# Supplementary Note: Serial Edits to a Nanobody Against a CARD Domain-Containing Protein

The target is the CARD domain-containing protein from *Mastacembelus armatus*.

Target sequence: MYVFLILTDQTSWAQFVQDVSEQVLNQLLDSLLQQGVINQEEMESARAETRADRARAVIDTVRRKGTEASSVLIDSLCQLDPHVFQNLGPDVK

Starting nanobody, the first working design: QVQLVESGGGLVQAGGTLKLSCAASGSTSGVLLMAWYRQAPGKQRELVASITFLGTTTYADSVKGRFTISKDNAENTLYLRMNSLKPEDTAVYYCKAYMVLDDELFNYWGQGTQVTVSS

This is the structural model for those sequences.
């Protein structure tokens, strides 16, 4: 059970990490900073990473900040690249 | 946790109108986005329209101007109003809820409702 939850979590965001463009990712970071979801230190730390690691850092930071932060992330992604949602997260059968 | 039940499908003539409903029940806190997808025979399921918890909507290019997504938070119901229907809109339409449960992201799907548009 515990191992499945970890693997599912990594898989659910793996497609986002692979597919998100540099442009969309930087716009997302700007939006999250402007809306107060991340602070300047978190922004600078993320920008120091390569594209893929930057995407992972954003997701990890937002997840740890709770459901309201996740809602802002999803809303921002919907505005920037709505097709990302087609493959986010595992399906519940 | 969450159950989604679609209704409102049926047979309609080209140019007609239908309104689909998706009733959500169970533990609906944590829903971040709801969407309508459709799947025609032999094709992959495609996004039709979505609406976020914060109210941002998106539409597939093929339905813009003809379809409207909306929600009723008091009734936990998602709607899709479909105007100017075309035979190409024939598909099974699915409701999807994208939600956080125990800090994990999950997709919940309804069973689908058939929409058939005759020429």
């Amino acid at each position: 059970m515990y191992v499945f939850l970890i693997l599912t979590d990594q898989t659910s965001w793996a497609q986002f990490v692979q597919d998100v463009s540099e442009q969309v990712l930087n716009q997302l970071l700007d939006s999250l900073l402007q809306q107060g979801v991340i602070n300047q230190e978190e922004m600078e730390s993320a920008r120091a990473e390569t594209r893929a690691d930057r995407a992972r850092a954003v997701i990890d930071t937002v997840r740890r900040k709770g459901t309201e932060a996740s809602s802002v992330l999803i809303d921002s992604l919907c505005q920037l690249d709505p097709h990302v949602f087609q493959n986010l997260g595992p399906d519940v059968k | 946790q969450v159950q989604l039940v679609e209704s409102g499908g049926g047979l309609v003539q080209a140019g007609g109108t239908l309104k689909l409903s998706c009733a959500a029940s169970g533990s609906t806190s944590g829903v971040l986005l709801m969407a309508w997808y459709r799947q025609a025979p032999g094709k992959q399921r495609e996004l039709v329209a979505s609406i976020t918890f914060l109210g941002t909507t998106t539409y597939a290019d093929s339905v813009k101007g003809r379809f409207t997504i909306s929600k009723d938070n008091a009734e936990n119901t998602l709607y899709l109003r479909m105007n100017s229907l075309k035979p190409e809109d024939t598909a099974v339409y699915y409701c999807k809820a994208y939600m956080v449960l125990d800090d994990e992201l999950f997709n919940y799907w309804g069973q689908g409702t058939q929409v058939t548009v005759s020429s």

Residues are numbered sequentially along each chain. Every structure and every binding outcome described here is computed; none is a laboratory measurement.

## 1. K96M

The edit replaces Lys96, in CDR3 of the binder, with methionine. It ranks better than the starting design and is carried forward. Lys96 uses its side chain to hydrogen-bond to the backbone of target Phe85, whereas Met96 has no steady contact with the target. The whole pose shifts: the side chain of binder Tyr37 now bonds to the Phe85 backbone, and Asn107 packs against Asp9, while Thr58 and Phe106 give up contacts with Cys78, Pro90 and Val92. The replacement bond from Tyr37 may offset the loss of the lysine, but the shift makes any single cause uncertain.

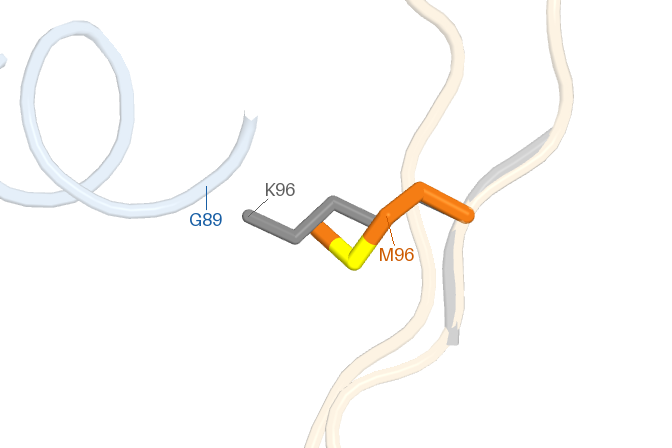
Close-up of K96M near target Gly89, with the old binder laid onto the new pose; the old side chain is gray, the new one orange and the target's residues blue. The close-ups each come from a single predicted structure, whose polar contacts are dashed; the text counts only contacts that most of the models share.

## 2. T52V

This edit turns Thr52, in CDR2, into valine. It ranks far worse than the working design, which stays unchanged. Thr52 hydrogen-bonds to target Asp75 and packs against Asp75 and Cys78. Valine is similar in size but has no hydroxyl, so it cannot make that bond. The model does not settle on a dependable placement for this variant, so its new contacts cannot be read; the missing hydroxyl is a likely but unproven reason.

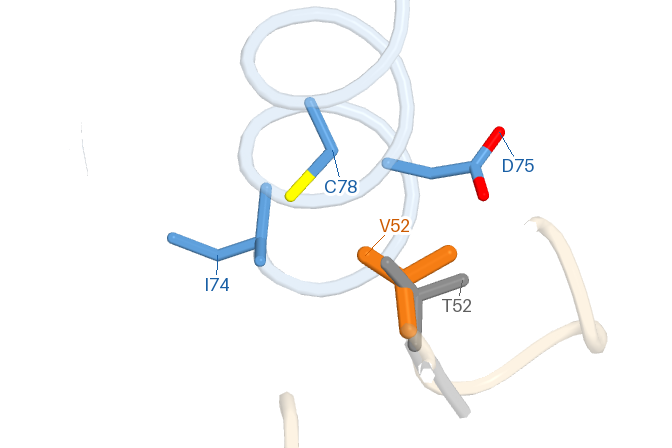
Close-up of T52V beside target Ile74, Asp75 and Cys78, with the variant laid onto the earlier design's pose.

## 3. G30F

Gly30, in CDR1, becomes phenylalanine. The predicted effect is negative, and the edit is dropped. Gly30 makes only marginal contact with target Thr67. Phe30 packs against both Thr67 and Ser71, and neighboring Phe53 also reaches Ser71. More contact therefore comes with a worse rank, which the contacts themselves do not explain. One possible reason is that a large aromatic ring gains little against two small, polar side chains.

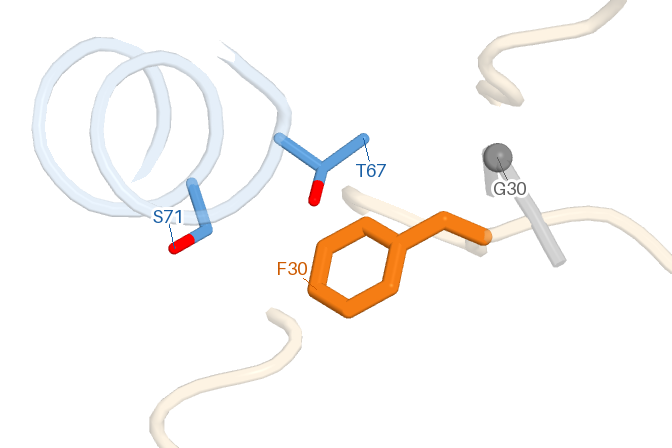
Close-up of G30F with target Thr67 and Ser71.

## 4. L105F

Leu105, in CDR3, is exchanged for phenylalanine. The variant comes out ahead in the prediction and becomes the working design. Leu105 packs against target Trp13 alone. Phe105 keeps that contact, adds Arg63 and Ser70, and forms a backbone-to-backbone hydrogen bond with Thr11. Elsewhere, Leu47 gains packing on Phe85, and Tyr98 gains a hydrogen bond to Trp13 and packing on Ile74. The larger aromatic side chain probably helps by covering more of the target's surface.

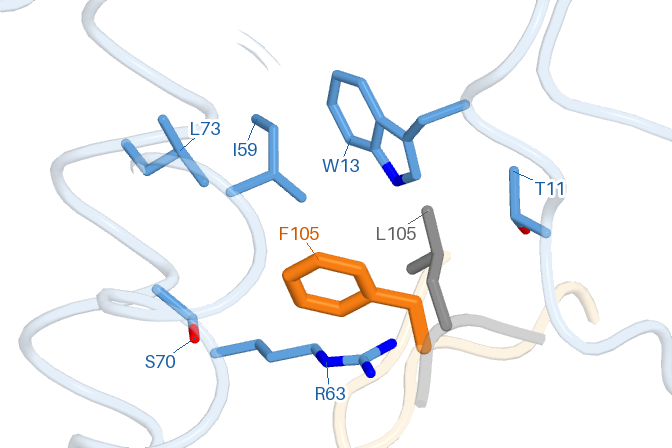
Close-up of L105F among target Thr11, Trp13, Ile59, Arg63, Ser70 and Leu73.

## 5. L54R

Here Leu54, in CDR2, changes to arginine. The variant ranks level with the working design, so the edit is not kept. Leu54 packs against target Val72 and Asp75. Arg54 retains both contacts, adds Ser71 and forms a salt bridge with Asp75, as opposite charges allow. Tyr98 also gains Leu88. Against this, Asn107 loses hydrogen bonds with Asp9 and Thr11, and Tyr108 loses Thr8. These losses may cancel the benefit of the new charge pair.

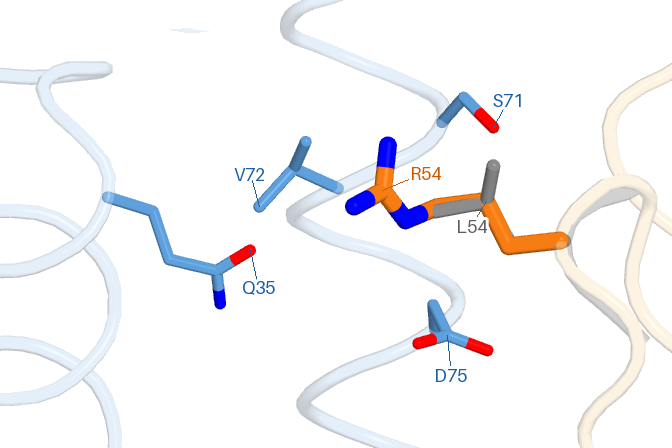
Close-up of L54R with target Gln35, Ser71, Val72 and Asp75.

## 6. T52V

The valine edit at position 52 is tried again, now on a working design that carries Phe105. It again comes out far behind in the prediction and is rejected. This time the contacts can be read: Val52 still packs against target Asp75 and Cys78, but the hydrogen bond to Asp75 is gone. The pose also shifts, costing Thr56 its packing on Gln79 and Tyr98 its packing on Thr11, while Phe106 trades Gln10 for Thr8. Since the local packing survives, the lost polar contact is the likelier problem.

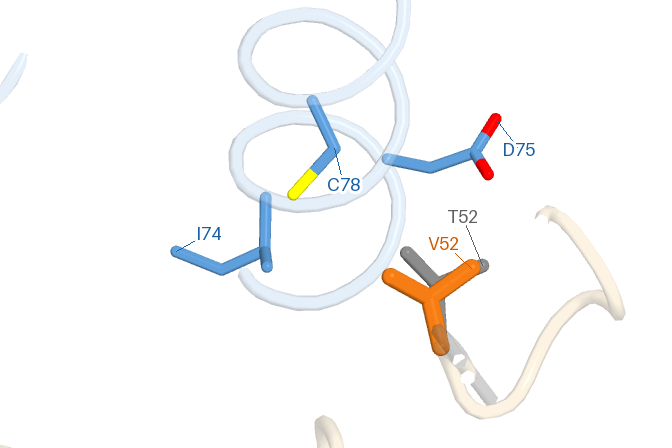
Close-up of T52V in the Phe105 background, with target Ile74, Asp75 and Cys78.

## 7. T52I

Thr52 is now replaced by isoleucine. The predicted effect is strongly negative, and the working design stands. Isoleucine, like valine, lacks the hydroxyl that lets Thr52 hydrogen-bond to target Asp75, and it is bulkier than threonine. The model again gives no trustworthy placement, so the result cannot be traced to particular new contacts. Loss of polarity is the explanation that fits both replacements.

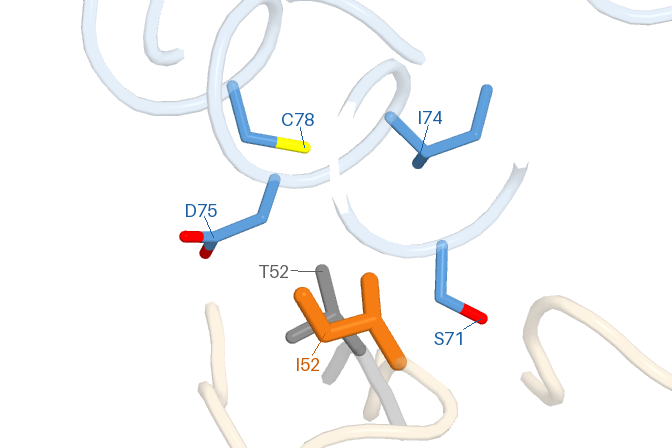
Close-up of T52I with target Ser71, Ile74, Asp75 and Cys78.

## 8. Y108F

Tyr108, in CDR3, loses its hydroxyl by becoming phenylalanine. The prediction shows essentially no change, and the edit is not carried forward. Both side chains pack against target Ile6 and Thr8. Tyr37 gains contacts with Gly89 and Pro90, and the side chain of Asn107 gains a hydrogen bond to the Gly89 backbone, without a better rank. The tyrosine hydroxyl has no listed bond to the target, which may be why its removal costs little.

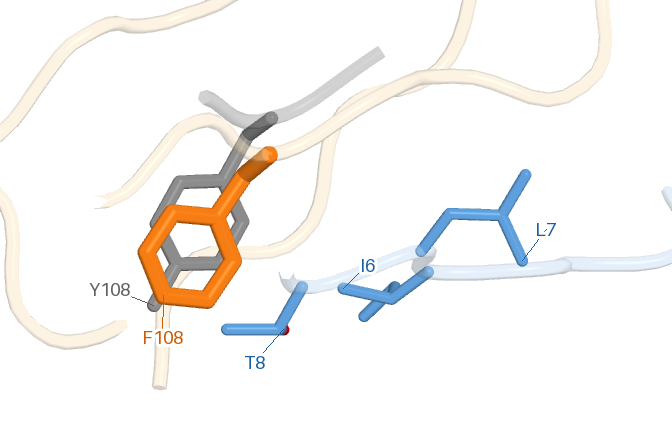
Close-up of Y108F with target Ile6, Leu7 and Thr8.

## 9. D103I

Asp103, in CDR3, becomes isoleucine. The variant neither gains nor loses rank to a meaningful degree, and the working design is retained. Asp103 packs against target Arg64; Ile103 packs against Arg63 instead. Met96 and Tyr98 gain Leu88, and Trp109 gains Gly89, but Tyr98 loses Thr11 and Asn107 loses its hydrogen bonds with Asp9 and Thr11. An acid should suit this arginine-rich spot, yet the mixed changes elsewhere may balance its removal.

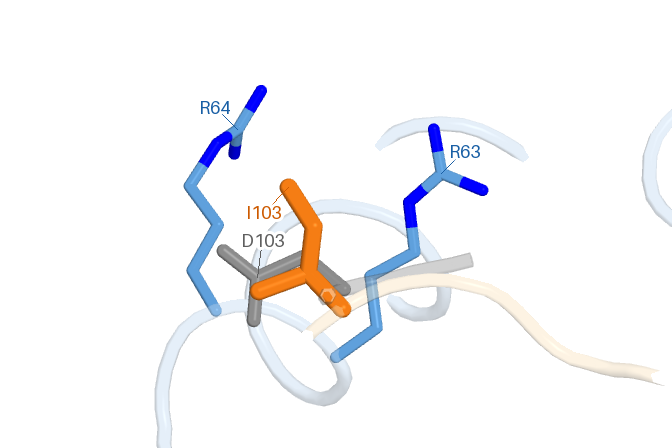
Close-up of D103I beside target Arg63 and Arg64.

## 10. T58N

Thr58, in CDR2, is changed to asparagine. It ranks about the same as the working design and is set aside. Thr58 packs against target Pro82. Asn58 keeps that contact, and its side chain adds a hydrogen bond to the backbone of Cys78. The extra bond brings no clear predicted gain, perhaps because it merely replaces bonds with water.

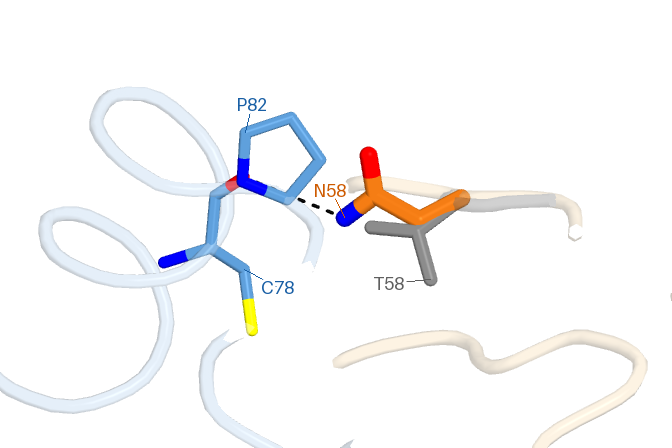
Close-up of T58N with target Cys78 and Pro82.

## 11. E104F

The edit puts phenylalanine in place of Glu104, in CDR3. The predicted ranking is nearly unchanged, and the edit is not adopted. Glu104 forms a salt bridge with target Arg63, while Phe104 only grazes Asp9 and Arg63. Asn107 also loses its hydrogen bond to Thr11, and Trp109 gains Gly89. On contacts alone a penalty would be expected; they do not explain why none appears.

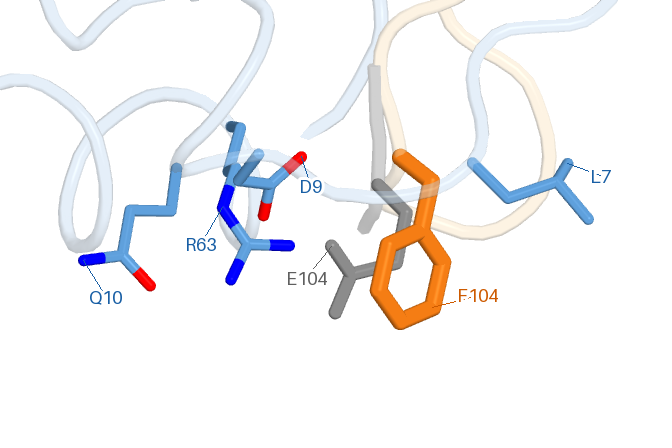
Close-up of E104F with target Leu7, Asp9, Gln10 and Arg63.

## 12. Y98L

Tyr98, in CDR3, becomes leucine. The predicted effect is positive, and the edit joins the working design. Tyr98 packs against target Thr11, Trp13, Ile74 and Phe85 and hydrogen-bonds to Trp13. Leu98 gives up both contacts with Trp13 but keeps the other three. Thr52 gains Ile74, Phe105 gains Leu73 and Trp109 gains Gly89. A smaller, fully nonpolar side chain plausibly suits the greasy surface of Ile74 and Phe85.

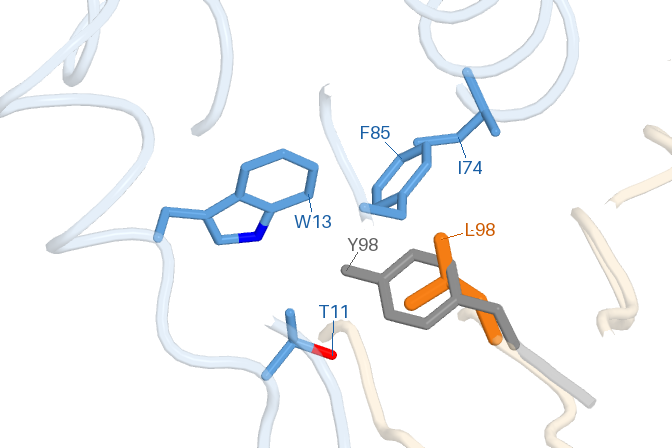
Close-up of Y98L with target Thr11, Trp13, Ile74 and Phe85.

## 13. D103S

Asp103 is now replaced by serine. The variant ranks on a par with the working design, which remains in place. The binder's backbone at position 103 hydrogen-bonds to target Arg63 before and after the edit. Only the side chain's packing on Arg64 disappears. That the backbone bond does not depend on the side chain may explain the small effect.

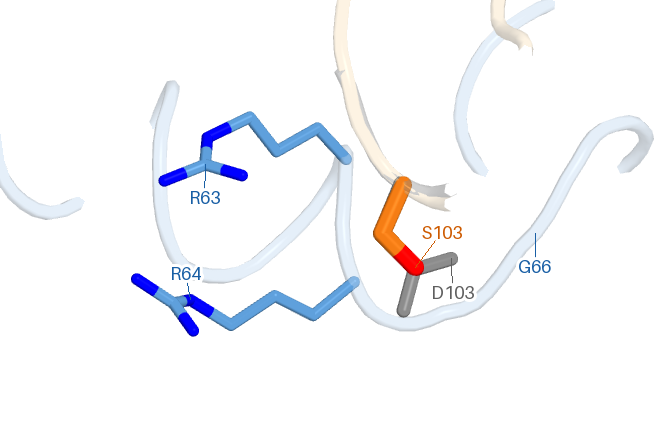
Close-up of D103S with target Arg63, Arg64 and Gly66.

## 14. L54R

Arginine is tried once more at position 54, this time alongside Leu98. Again there is no meaningful predicted change, and Leu54 stays. Arg54 packs against target Ser71, Val72 and Asp75 and forms the salt bridge with Asp75, while Trp109 loses Gly89. The new charge pair may be offset by the cost of stripping water from both charged groups.

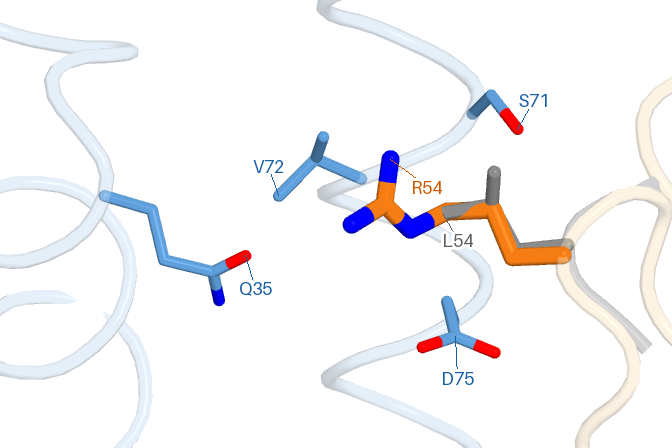
Close-up of L54R in the Leu98 background, with target Gln35, Ser71, Val72 and Asp75.

## 15. L32Y

Leu32, in CDR1, becomes tyrosine. It ranks far worse, and the edit is discarded. Leu32 packs against target Ser70, Ser71 and Ile74; Tyr32 holds all three and adds Thr67. However, three CDR3 residues lose contacts: Val100 with Thr67, Asp103 with Arg64 and Phe105 with Ile59. The bulkier ring may crowd CDR3 away from its preferred place.

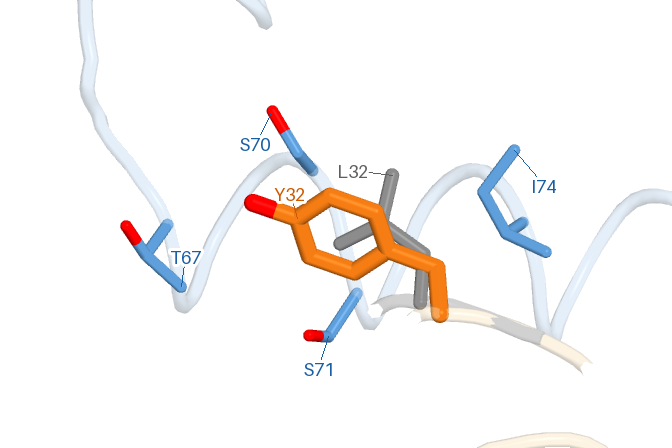
Close-up of L32Y with target Thr67, Ser70, Ser71 and Ile74.

## 16. F105L

This edit returns position 105 from phenylalanine to leucine. It comes out behind in the prediction, so Phe105 is retained. Leu105 keeps Trp13 and the backbone-to-backbone bond with Thr11, and gains packing on Thr11 and Phe16. It loses target Ile59, Arg63, Ser70 and Leu73, along with a further backbone hydrogen bond to Thr11. Thr52 and Leu98 also lose Ile74, while Asp103 exchanges Arg64 for Arg63 and bonds through its backbone to Trp13. The smaller side chain probably covers too little of this surface.

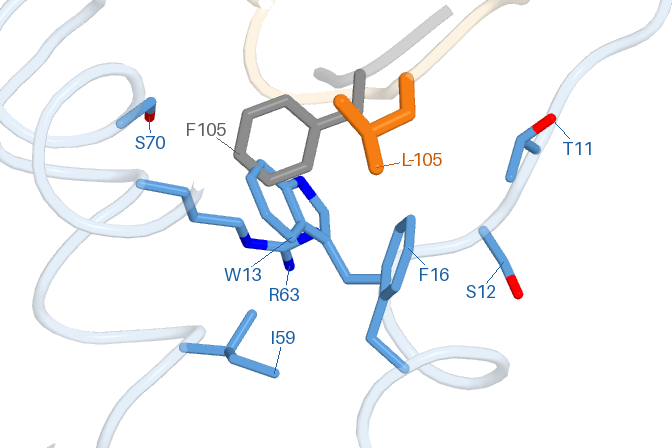
Close-up of F105L with target Thr11, Ser12, Trp13, Phe16, Ile59, Arg63 and Ser70.

## 17. D103N

Asp103 changes to asparagine, which is nearly the same size but uncharged. The two designs are close to even in the prediction, and the edit is not taken up. Asn103 keeps the backbone hydrogen bond to target Arg63 and the packing on Arg64, and the backbone of Leu47 gains a bond to Gln86. With the local contacts intact, the negative charge appears to matter little.

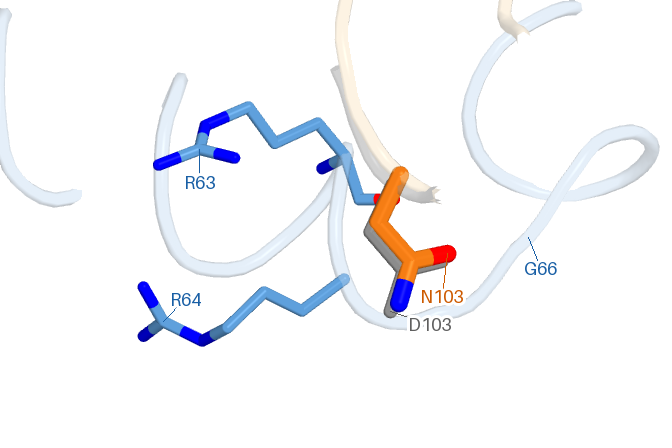
Close-up of D103N with target Arg63, Arg64 and Gly66.

## Final design and lessons

The overall best design carries K96M, L105F and Y98L, and it ranks far better than the start in the prediction.

Final nanobody: QVQLVESGGGLVQAGGTLKLSCAASGSTSGVLLMAWYRQAPGKQRELVASITFLGTTTYADSVKGRFTISKDNAENTLYLRMNSLKPEDTAVYYCMALMVLDDEFFNYWGQGTQVTVSS

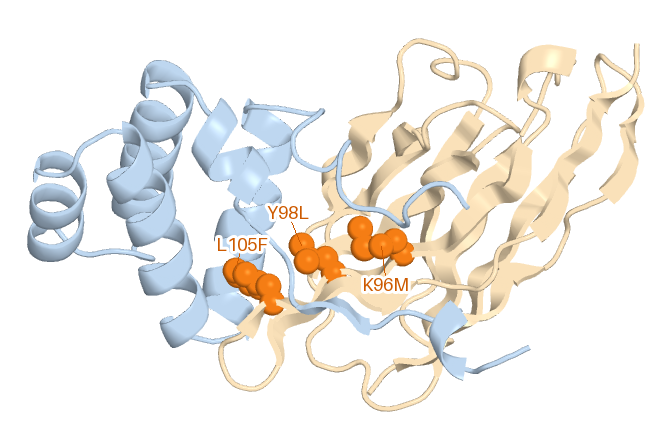
The whole final complex, with the target pale blue, the binder pale orange and the side chains that differ from the start shown as orange spheres.

The predictions favor a binder that meets this target with a nonpolar core and a few well-placed polar contacts. Position 105 calls for a large aromatic: phenylalanine outranks leucine in both directions, reaching across Trp13, Ile59, Arg63, Ser70 and Leu73. Position 98 favors leucine over tyrosine against Thr11, Ile74 and Phe85. Position 32 favors leucine, and tyrosine there is best avoided.

Position 52 needs a small side chain that can hydrogen-bond to Asp75; valine and isoleucine both fail badly in the prediction. At position 96, methionine outranks lysine, though the accompanying shift in pose obscures why. Phenylalanine at position 30 is also disfavored, despite its added contacts.

Positions 54, 58, 103, 104 and 108 tolerate the edits tried. New hydrogen bonds or salt bridges there bring no clear predicted gain, so a longer list of contacts is not a reliable guide by itself. Thr56, which hydrogen-bonds to Asp75 and Gln79, and Trp109, which packs on Leu88, Gly89 and Pro90, also belong to the modelled interface, but no trial tests what either position needs.